A nanobody against a bacterial DUF3052 protein

The target was a bacterial protein containing a DUF3052 domain. Its site consisted mainly of helical surface and neighboring loops, with hydrophobic side chains set among charged ones.

Target sequence: MVAGYSGTSLAKKLGVKDAQRTWRYAMPVMVAEEIAQCGVSPTLFEAPAPGLEMAHLFVTRRQELAKMLAELRVLLASDGMIWVSWPKKAAKIPTEVSEDIVRAEALPLGLVDIKVCAVDETWSGLKLVVRRSERSQK

Starting nanobody sequence: QLQLVESGGGLVQAGGSMRLSCAASGTISDYLMGWHRQAPGKQRELVAKIFRGVTYYDDSVKGRFTISRDNTKNTVYLQMNSLKVEDTAVYYCAARRLGPYPKTYWGQGTQVTVSS

The two are predicted to dock like this:
Amino acid sequence: MVAGYSGTSLAKKLGVKDAQRTWRYAMPVMVAEEIAQCGVSPTLFEAPAPGLEMAHLFVTRRQELAKMLAELRVLLASDGMIWVSWPKKAAKIPTEVSEDIVRAEALPLGLVDIKVCAVDETWSGLKLVVRRSERSQK
Amino acid sequence: QLQLVESGGGLVQAGGSMRLSCAASGTISDYLMGWHRQAPGKQRELVAKIFRGVTYYDDSVKGRFTISRDNTKNTVYLQMNSLKVEDTAVYYCAARRLGPYPKTYWGQGTQVTVSS
Repeated sequence: MVAGYSGTSLAKKLGVKDAQRTWRYAMPVMVAEEIAQCGVSPTLFEAPAPGLEMAHLFVTRRQELAKMLAELRVLLASDGMIWVSWPKKAAKIPTEVSEDIVRAEALPLGLVDIKVCAVDETWSGLKLVVRRSERSQK
Repeated sequence: QLQLVESGGGLVQAGGSMRLSCAASGTISDYLMGWHRQAPGKQRELVAKIFRGVTYYDDSVKGRFTISRDNTKNTVYLQMNSLKVEDTAVYYCAARRLGPYPKTYWGQGTQVTVSS
């Protein structure tokens, strides 16, 4: 069994819940399996859909990130979340995406970061949500 | 300061069609544009929105209404087909600036009345 160094399950760290309307982009099989072993069963969509409560993007290209965030800004539920994951520096995987790049693409869309964590040994994650003041407006 | 002016409302028979227009006083390409409606005694509700070619529709209008925009004319449209009496409302255009300094601009509204 692989235990997280914090002792908190991956599903709990990411906020994965049963029946959560969820879309995953390019999630590594091992990450998906670790989440499934936590005993949660989100409702997985094959493509972005209206009213998503959770999206988790594994990206290395900035243009791709920007395009998907703009799409999710329209489709995401007002109280939903987006996790963006990029390779850690130590993983030595070519990437245009870093924590600062994720913020640079998110802030103009009214998405703010509220949490950073390691998803696994390879991938970092940054949690984005719609700015609170925009969630309460009609 | 962005100004929005709705037009195209009026009286229409149930089952009919109508197109609303929203003319903006400036460039709208970076705004999330939307149509909302408010029936008498009800809260204002989102009908449809569009941002960079991505659209969203409330379930009550999906398949019947289409939002579109023409950035060269700074205009947003709402094509309403198969109208029902429950679509009767004042329809408002909204322009929402996203980002760290968000702002929403509203039009004054246009009345749509669907008769049975």

Residues are numbered sequentially along each chain, without an antibody numbering scheme. At the start, the binder's second complementarity-determining region (CDR2) lay against target Pro50, Glu71, Val74 and Leu109, while CDR3 reached target residues including Arg73, Leu109, Arg131 and Glu134. Each step ranked one variant against the current lead, the best design up to that point. All structures and changes in binding were computed, and none was measured.

The first step put glutamate in place of Arg96 in the binder's CDR3, and in silico it looked like a large downgrade. The arginine had sat near target Arg73, so reversing its charge might have turned repulsion into attraction. Instead, the variant could not be placed reliably on the target, suggesting that the arginine's role went beyond that one pairing. The starting design remained the lead.

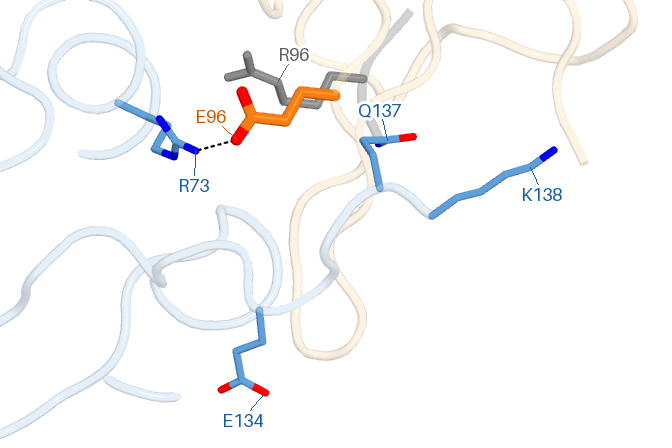
Glutamate (orange) in place of binder Arg96 (gray), with target Arg73, Glu134, Gln137 and Lys138 in blue. Throughout, dashed lines are the polar contacts of just the one model drawn; some don't hold up in repeat predictions, and the text doesn't count them.

Grafting tryptophan in place of Leu98 onto the current lead was predicted to loosen its grip greatly. This CDR3 leucine had rested against target Arg73 and Leu109, whereas the tryptophan variant had no dependable binding mode. The double ring may have been too bulky for the space, and leucine was kept.

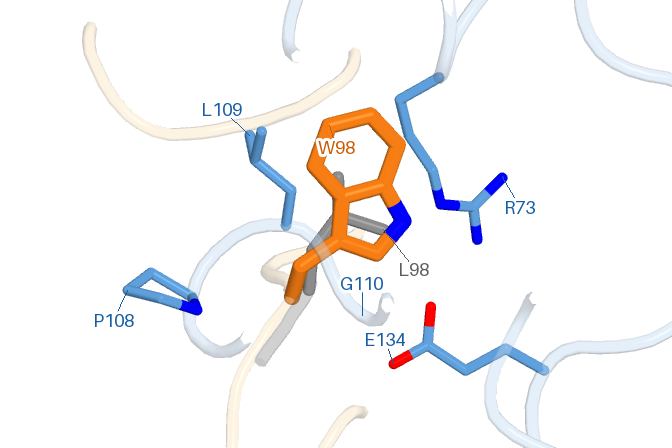
Tryptophan in place of binder Leu98, with target Arg73, Pro108 and Leu109.

The next variant carried glutamate in place of Gly99, and the computed verdict was strongly destabilizing for binding. The backbone of this CDR3 glycine had formed hydrogen bonds with the backbone of target Pro108 and with target Arg131. After the swap, the binder's position was uncertain. So close an approach may have required glycine's flexibility or its lack of a side chain, and the swap was dropped.

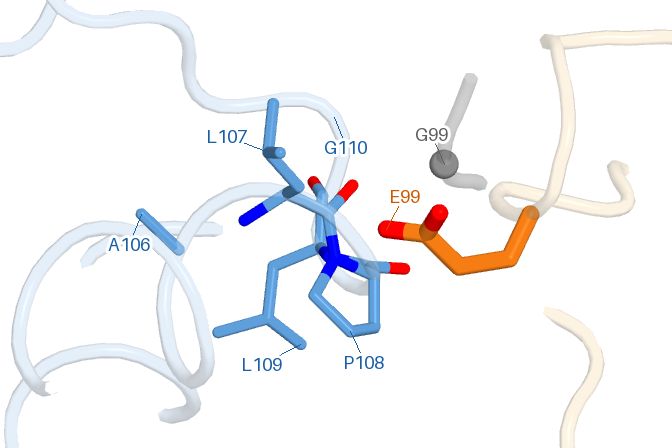
Glutamate in place of binder Gly99, overlaid on the earlier pose beside target Leu107, Pro108 and Leu109.

With leucine in place of both Phe51 and Tyr56 in the binder, predicted binding improved. In CDR2, Phe51 had touched target Val74 and Leu109, while Leu51 lay against Arg73 and Val74. Leu56 kept the tyrosine's contact with target Pro50. The smaller aliphatic side chains may have fitted this surface more comfortably, although neither swap could be credited alone. The double variant became the current lead.

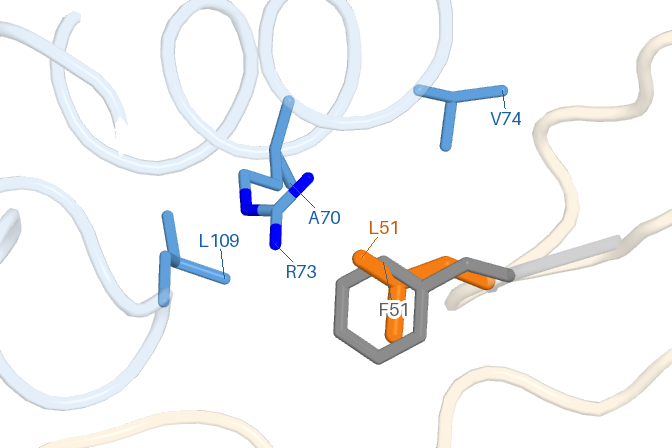
Leucine in place of binder Phe51, with target Ala70, Arg73, Val74 and Leu109.

Tyrosine in place of Leu56, together with lysine in place of Thr104, was expected to impair binding severely. Tyr56 still met target Pro50. In CDR3, however, the threonine's hydrogen bond to target Gln137 gave way to a glancing contact between the new lysine and target Lys138. Trading a hydrogen bond for a nearby like charge was a plausible cost, but it could not be separated from the return of the tyrosine. Neither swap was kept.

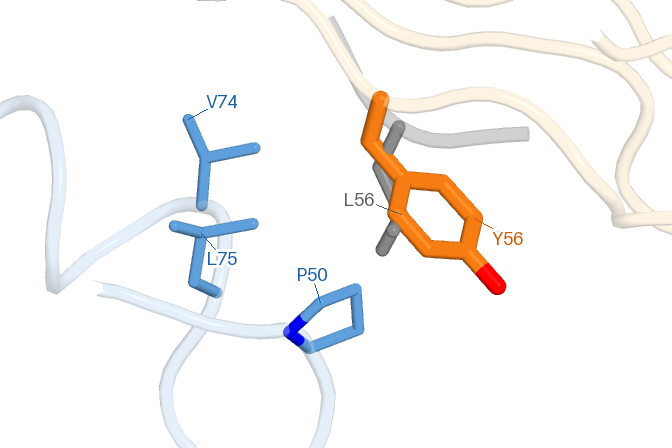
Tyrosine in place of binder Leu56, with target Pro50, Val74 and Leu75.

Checked in silico, isoleucine in place of Leu56 looked like a downgrade. The side chain left target Pro50 for Val74 and Leu75, and binder Leu51 lost its contact with target Arg73. Moving the branch point toward the backbone apparently disturbed packing elsewhere in CDR2, and the lead stood.

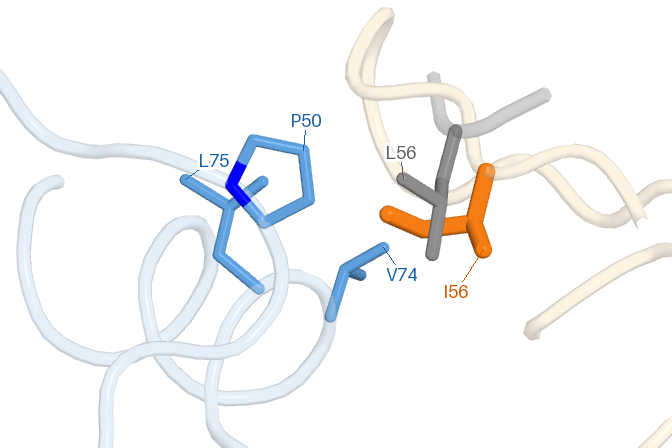
Isoleucine in place of binder Leu56, with target Pro50, Val74 and Leu75.

Introducing histidine in place of Leu56 loosened the current lead's modelled grip. Both side chains lay against target Pro50, so the contacts did not explain the difference. Leucine stayed.

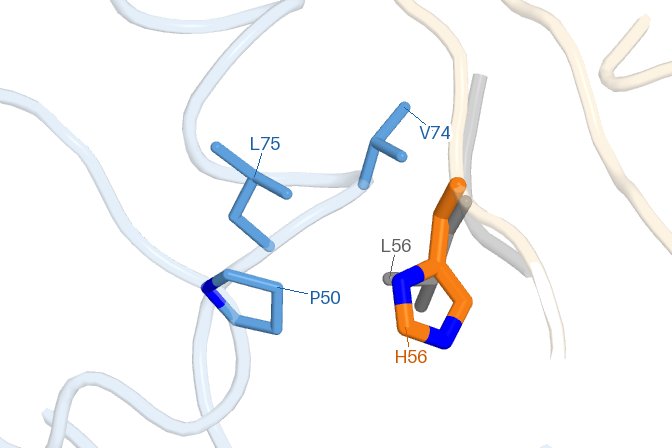
Histidine in place of binder Leu56, with target Pro50, Val74 and Leu75.

A variant with valine in place of Leu51 was predicted to destabilize binding greatly. Leucine had spanned target Arg73 and Val74, and with valine no convincing complex emerged. Valine is shorter and branches at the beta carbon, next to the backbone, and either feature could have spoiled the fit. The swap was set aside.

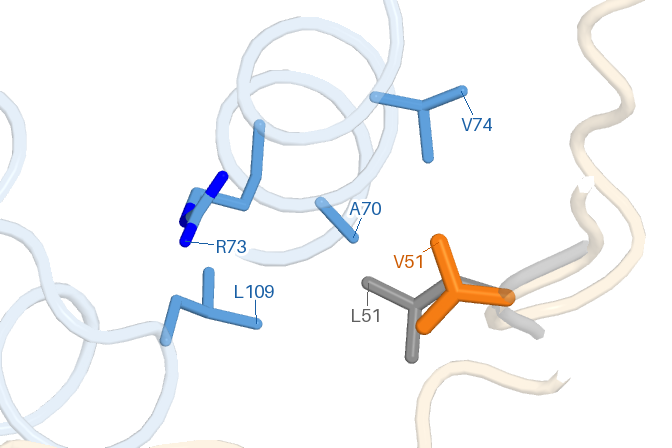
Valine in place of binder Leu51, overlaid on the earlier pose beside target Arg73, Val74 and Leu109.

Glutamate in place of Arg96 was tried again, now in the binder carrying Leu51 and Leu56, and computed binding worsened sharply. In this lead, the arginine formed a salt bridge with target Glu134, lay against Gln137, and made hydrogen bonds to Gln137 and the backbone of Lys138. Those interactions probably outweighed any repulsion from target Arg73. The glutamate variant again lacked a trustworthy placement, and arginine was retained.

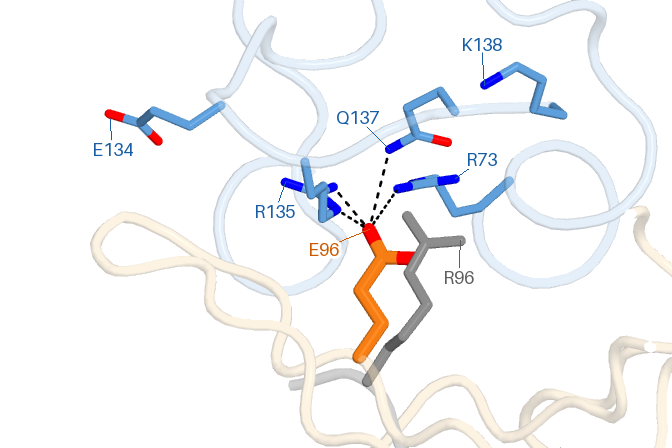
Glutamate in place of binder Arg96, with target Arg73, Glu134, Gln137 and Lys138.

Isoleucine in place of Leu51 was expected to impair binding greatly. The leucine's packing against target Arg73 and Val74 gave way to an ill-defined complex, and the lead was unchanged. Isoleucine matches leucine in volume but shares valine's beta branch. Since phenylalanine and leucine had both supported a defined interface, branching beside the backbone seemed a likelier problem than size.

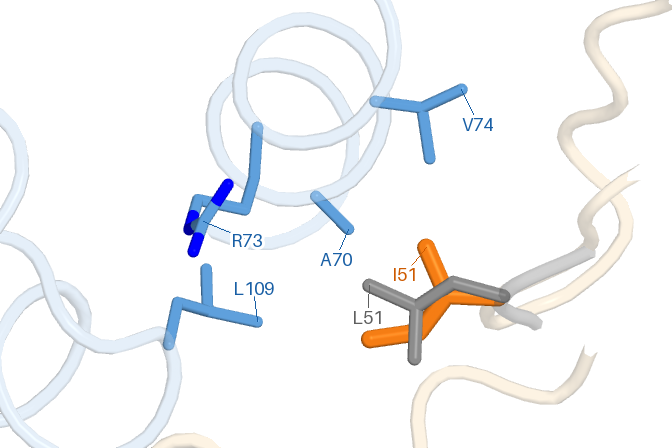
Isoleucine in place of binder Leu51, with target Ala70, Arg73, Val74 and Leu109.

Examined in silico, leucine in place of Val54 looked like a large downgrade. This CDR2 valine had lain against target Glu71 and Val74, and the variant had no reliable orientation on the target. Leucine's shape may have suited that face of the helix poorly, and the swap was discarded.

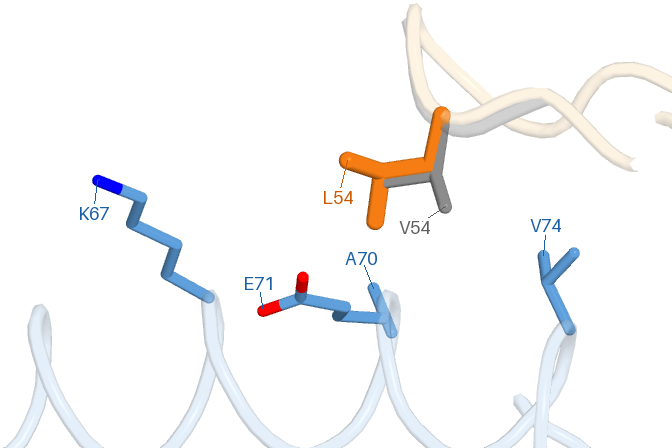
Leucine in place of binder Val54, overlaid on the earlier pose beside target Lys67, Ala70, Glu71 and Val74.

Grafting leucine in place of Tyr31 onto the current lead improved its predicted grip. Neither residue at this CDR1 position made a lasting contact with the target, so the contacts offered no explanation. An indirect effect on the binder's loops was possible. The swap was carried forward alongside Leu51 and Leu56.

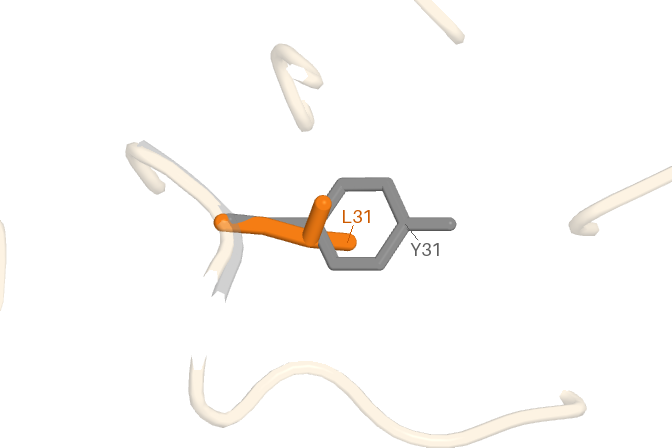
Leucine in place of binder Tyr31, with no target residue near enough to be drawn.

Another variant combined histidine in place of Leu56 with serine in place of Arg96, and the computed verdict was strongly destabilizing for binding. Histidine kept the contact with target Pro50 and added Leu75. Serine made no consistent contact, whereas arginine had reached target Gln137 and the backbone of Lys138. That loss probably mattered, though histidine alone had already fared worse in an earlier lead. Both swaps were dropped.

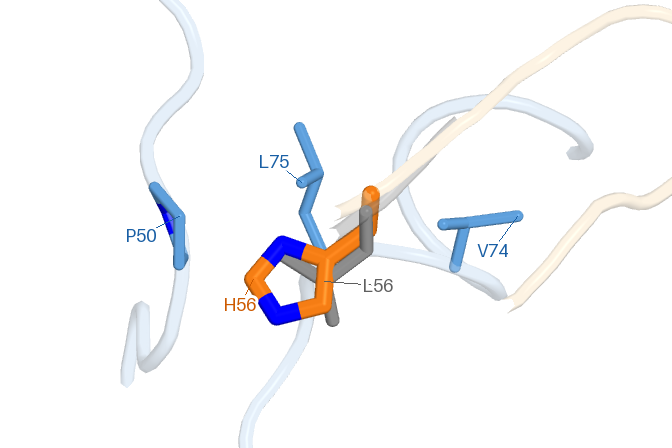
Histidine in place of binder Leu56, with target Pro50, Val74 and Leu75.

With phenylalanine in place of Leu98 in the binder, predicted binding worsened greatly. The ring still met target Arg73 and Leu109, but binder Arg96 lost its hydrogen bond to the backbone of target Lys138. Together with the tryptophan result, this suggested that aromatic bulk here unsettled CDR3. Leucine remained.

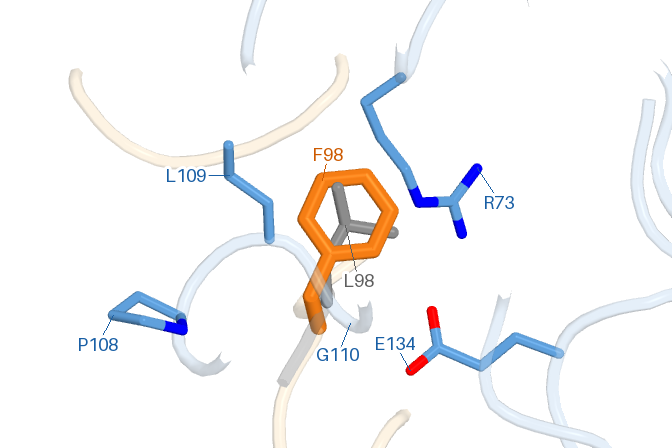
Phenylalanine in place of binder Leu98, with target Arg73, Pro108 and Leu109.

Tyrosine in place of Val54 was expected to improve binding. It preserved the valine's contacts with target Glu71 and Val74, added Ala70, and formed a hydrogen bond to the backbone of Lys67. A flat ring tipped with a hydroxyl could apparently follow the helix in a way leucine could not, so size alone was unlikely to explain the leucine result. This variant became the current lead.

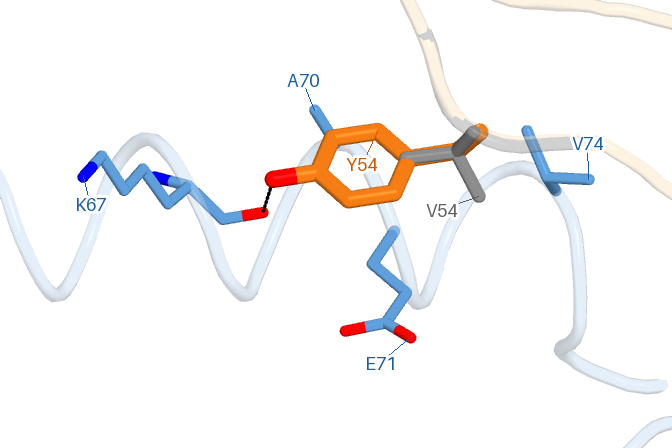
Tyrosine in place of binder Val54, with target Lys67, Ala70, Glu71 and Val74.

Checked in silico, aspartate in place of Lys49 looked like a severe downgrade. This CDR2 lysine had leaned on target Val74, presumably through its hydrocarbon stem, and the variant yielded no credible complex. The shorter side chain, the reversed charge or both could have been responsible. Lysine was kept.

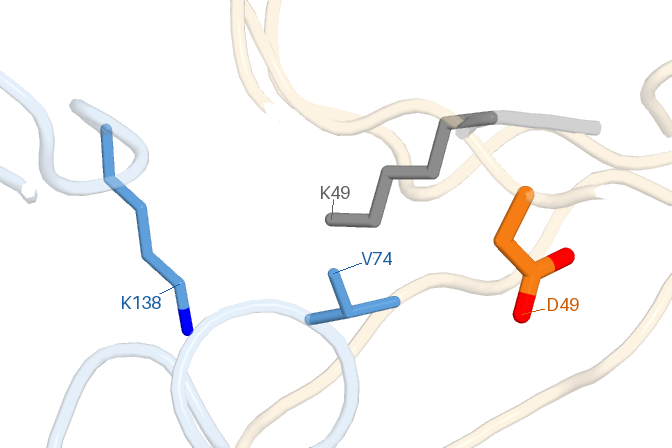
Aspartate in place of binder Lys49, with target Val74 and Lys138.

Putting asparagine in place of Leu56 left the current lead's predicted grip about the same. Asparagine exchanged the contact with target Pro50 for contacts with Val74 and Leu75, including a hydrogen bond to the Val74 backbone. Meanwhile, binder Tyr54 lost its hydrogen bond to target Lys67. Gains and losses may have cancelled, and the swap was not adopted.

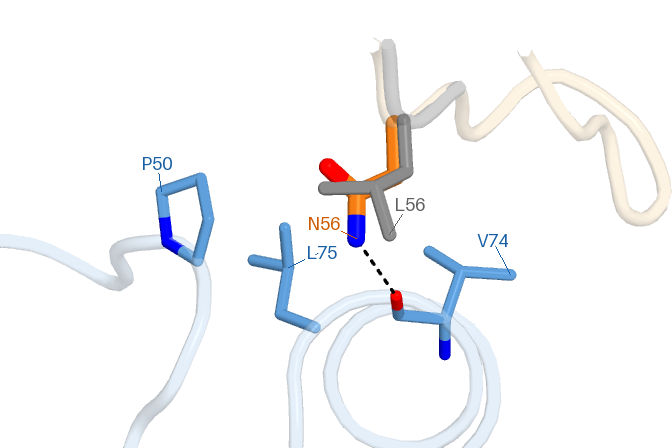
Asparagine in place of binder Leu56, with target Pro50, Val74 and Leu75.

The best design in the series carried leucine in place of Tyr31, Phe51 and Tyr56, and tyrosine in place of Val54. It ranked far above the start in predicted binding, and its interface was modelled with confidence.

Final nanobody sequence: QLQLVESGGGLVQAGGSMRLSCAASGTISDLLMGWHRQAPGKQRELVAKILRGYTLYDDSVKGRFTISRDNTKNTVYLQMNSLKVEDTAVYYCAARRLGPYPKTYWGQGTQVTVSS

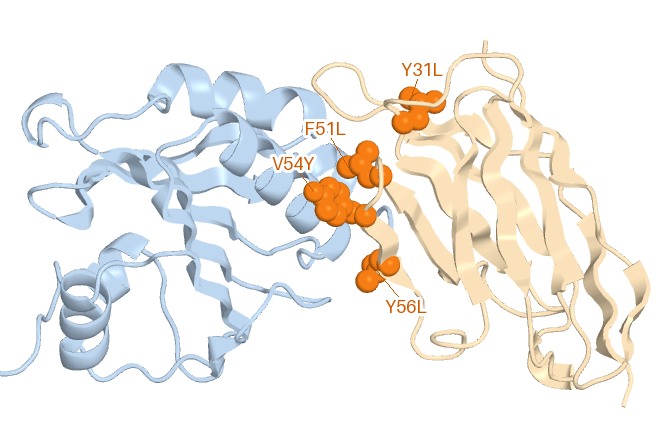
The final complex, with the target in pale blue, the binder in pale orange and the side chains that differ from the start as orange spheres.

Against this target, the predictions favored a CDR2 fitted closely around target Val74. That meant the long side chain of binder Lys49, leucine at position 51, and tyrosine at 54 to reach the backbone of target Lys67. Binder position 56 accepted leucine or asparagine about equally, while isoleucine and histidine fared worse. Leucine was also preferred to tyrosine at binder position 31, although it made no consistent contact.

In CDR3, the predictions favored Arg96 reaching target Gln137 and Lys138, Leu98 against target Arg73 and Leu109, and Gly99 offering its backbone to target Arg131. Binder Pro102 and Thr104 added contacts with target Glu134 and Gln137, respectively, though neither was varied alone. The swaps to avoid in the binder, by the same predictions, were acids at 49, 96 or 99, beta-branched residues at 51, leucine at 54 and aromatic rings at 98.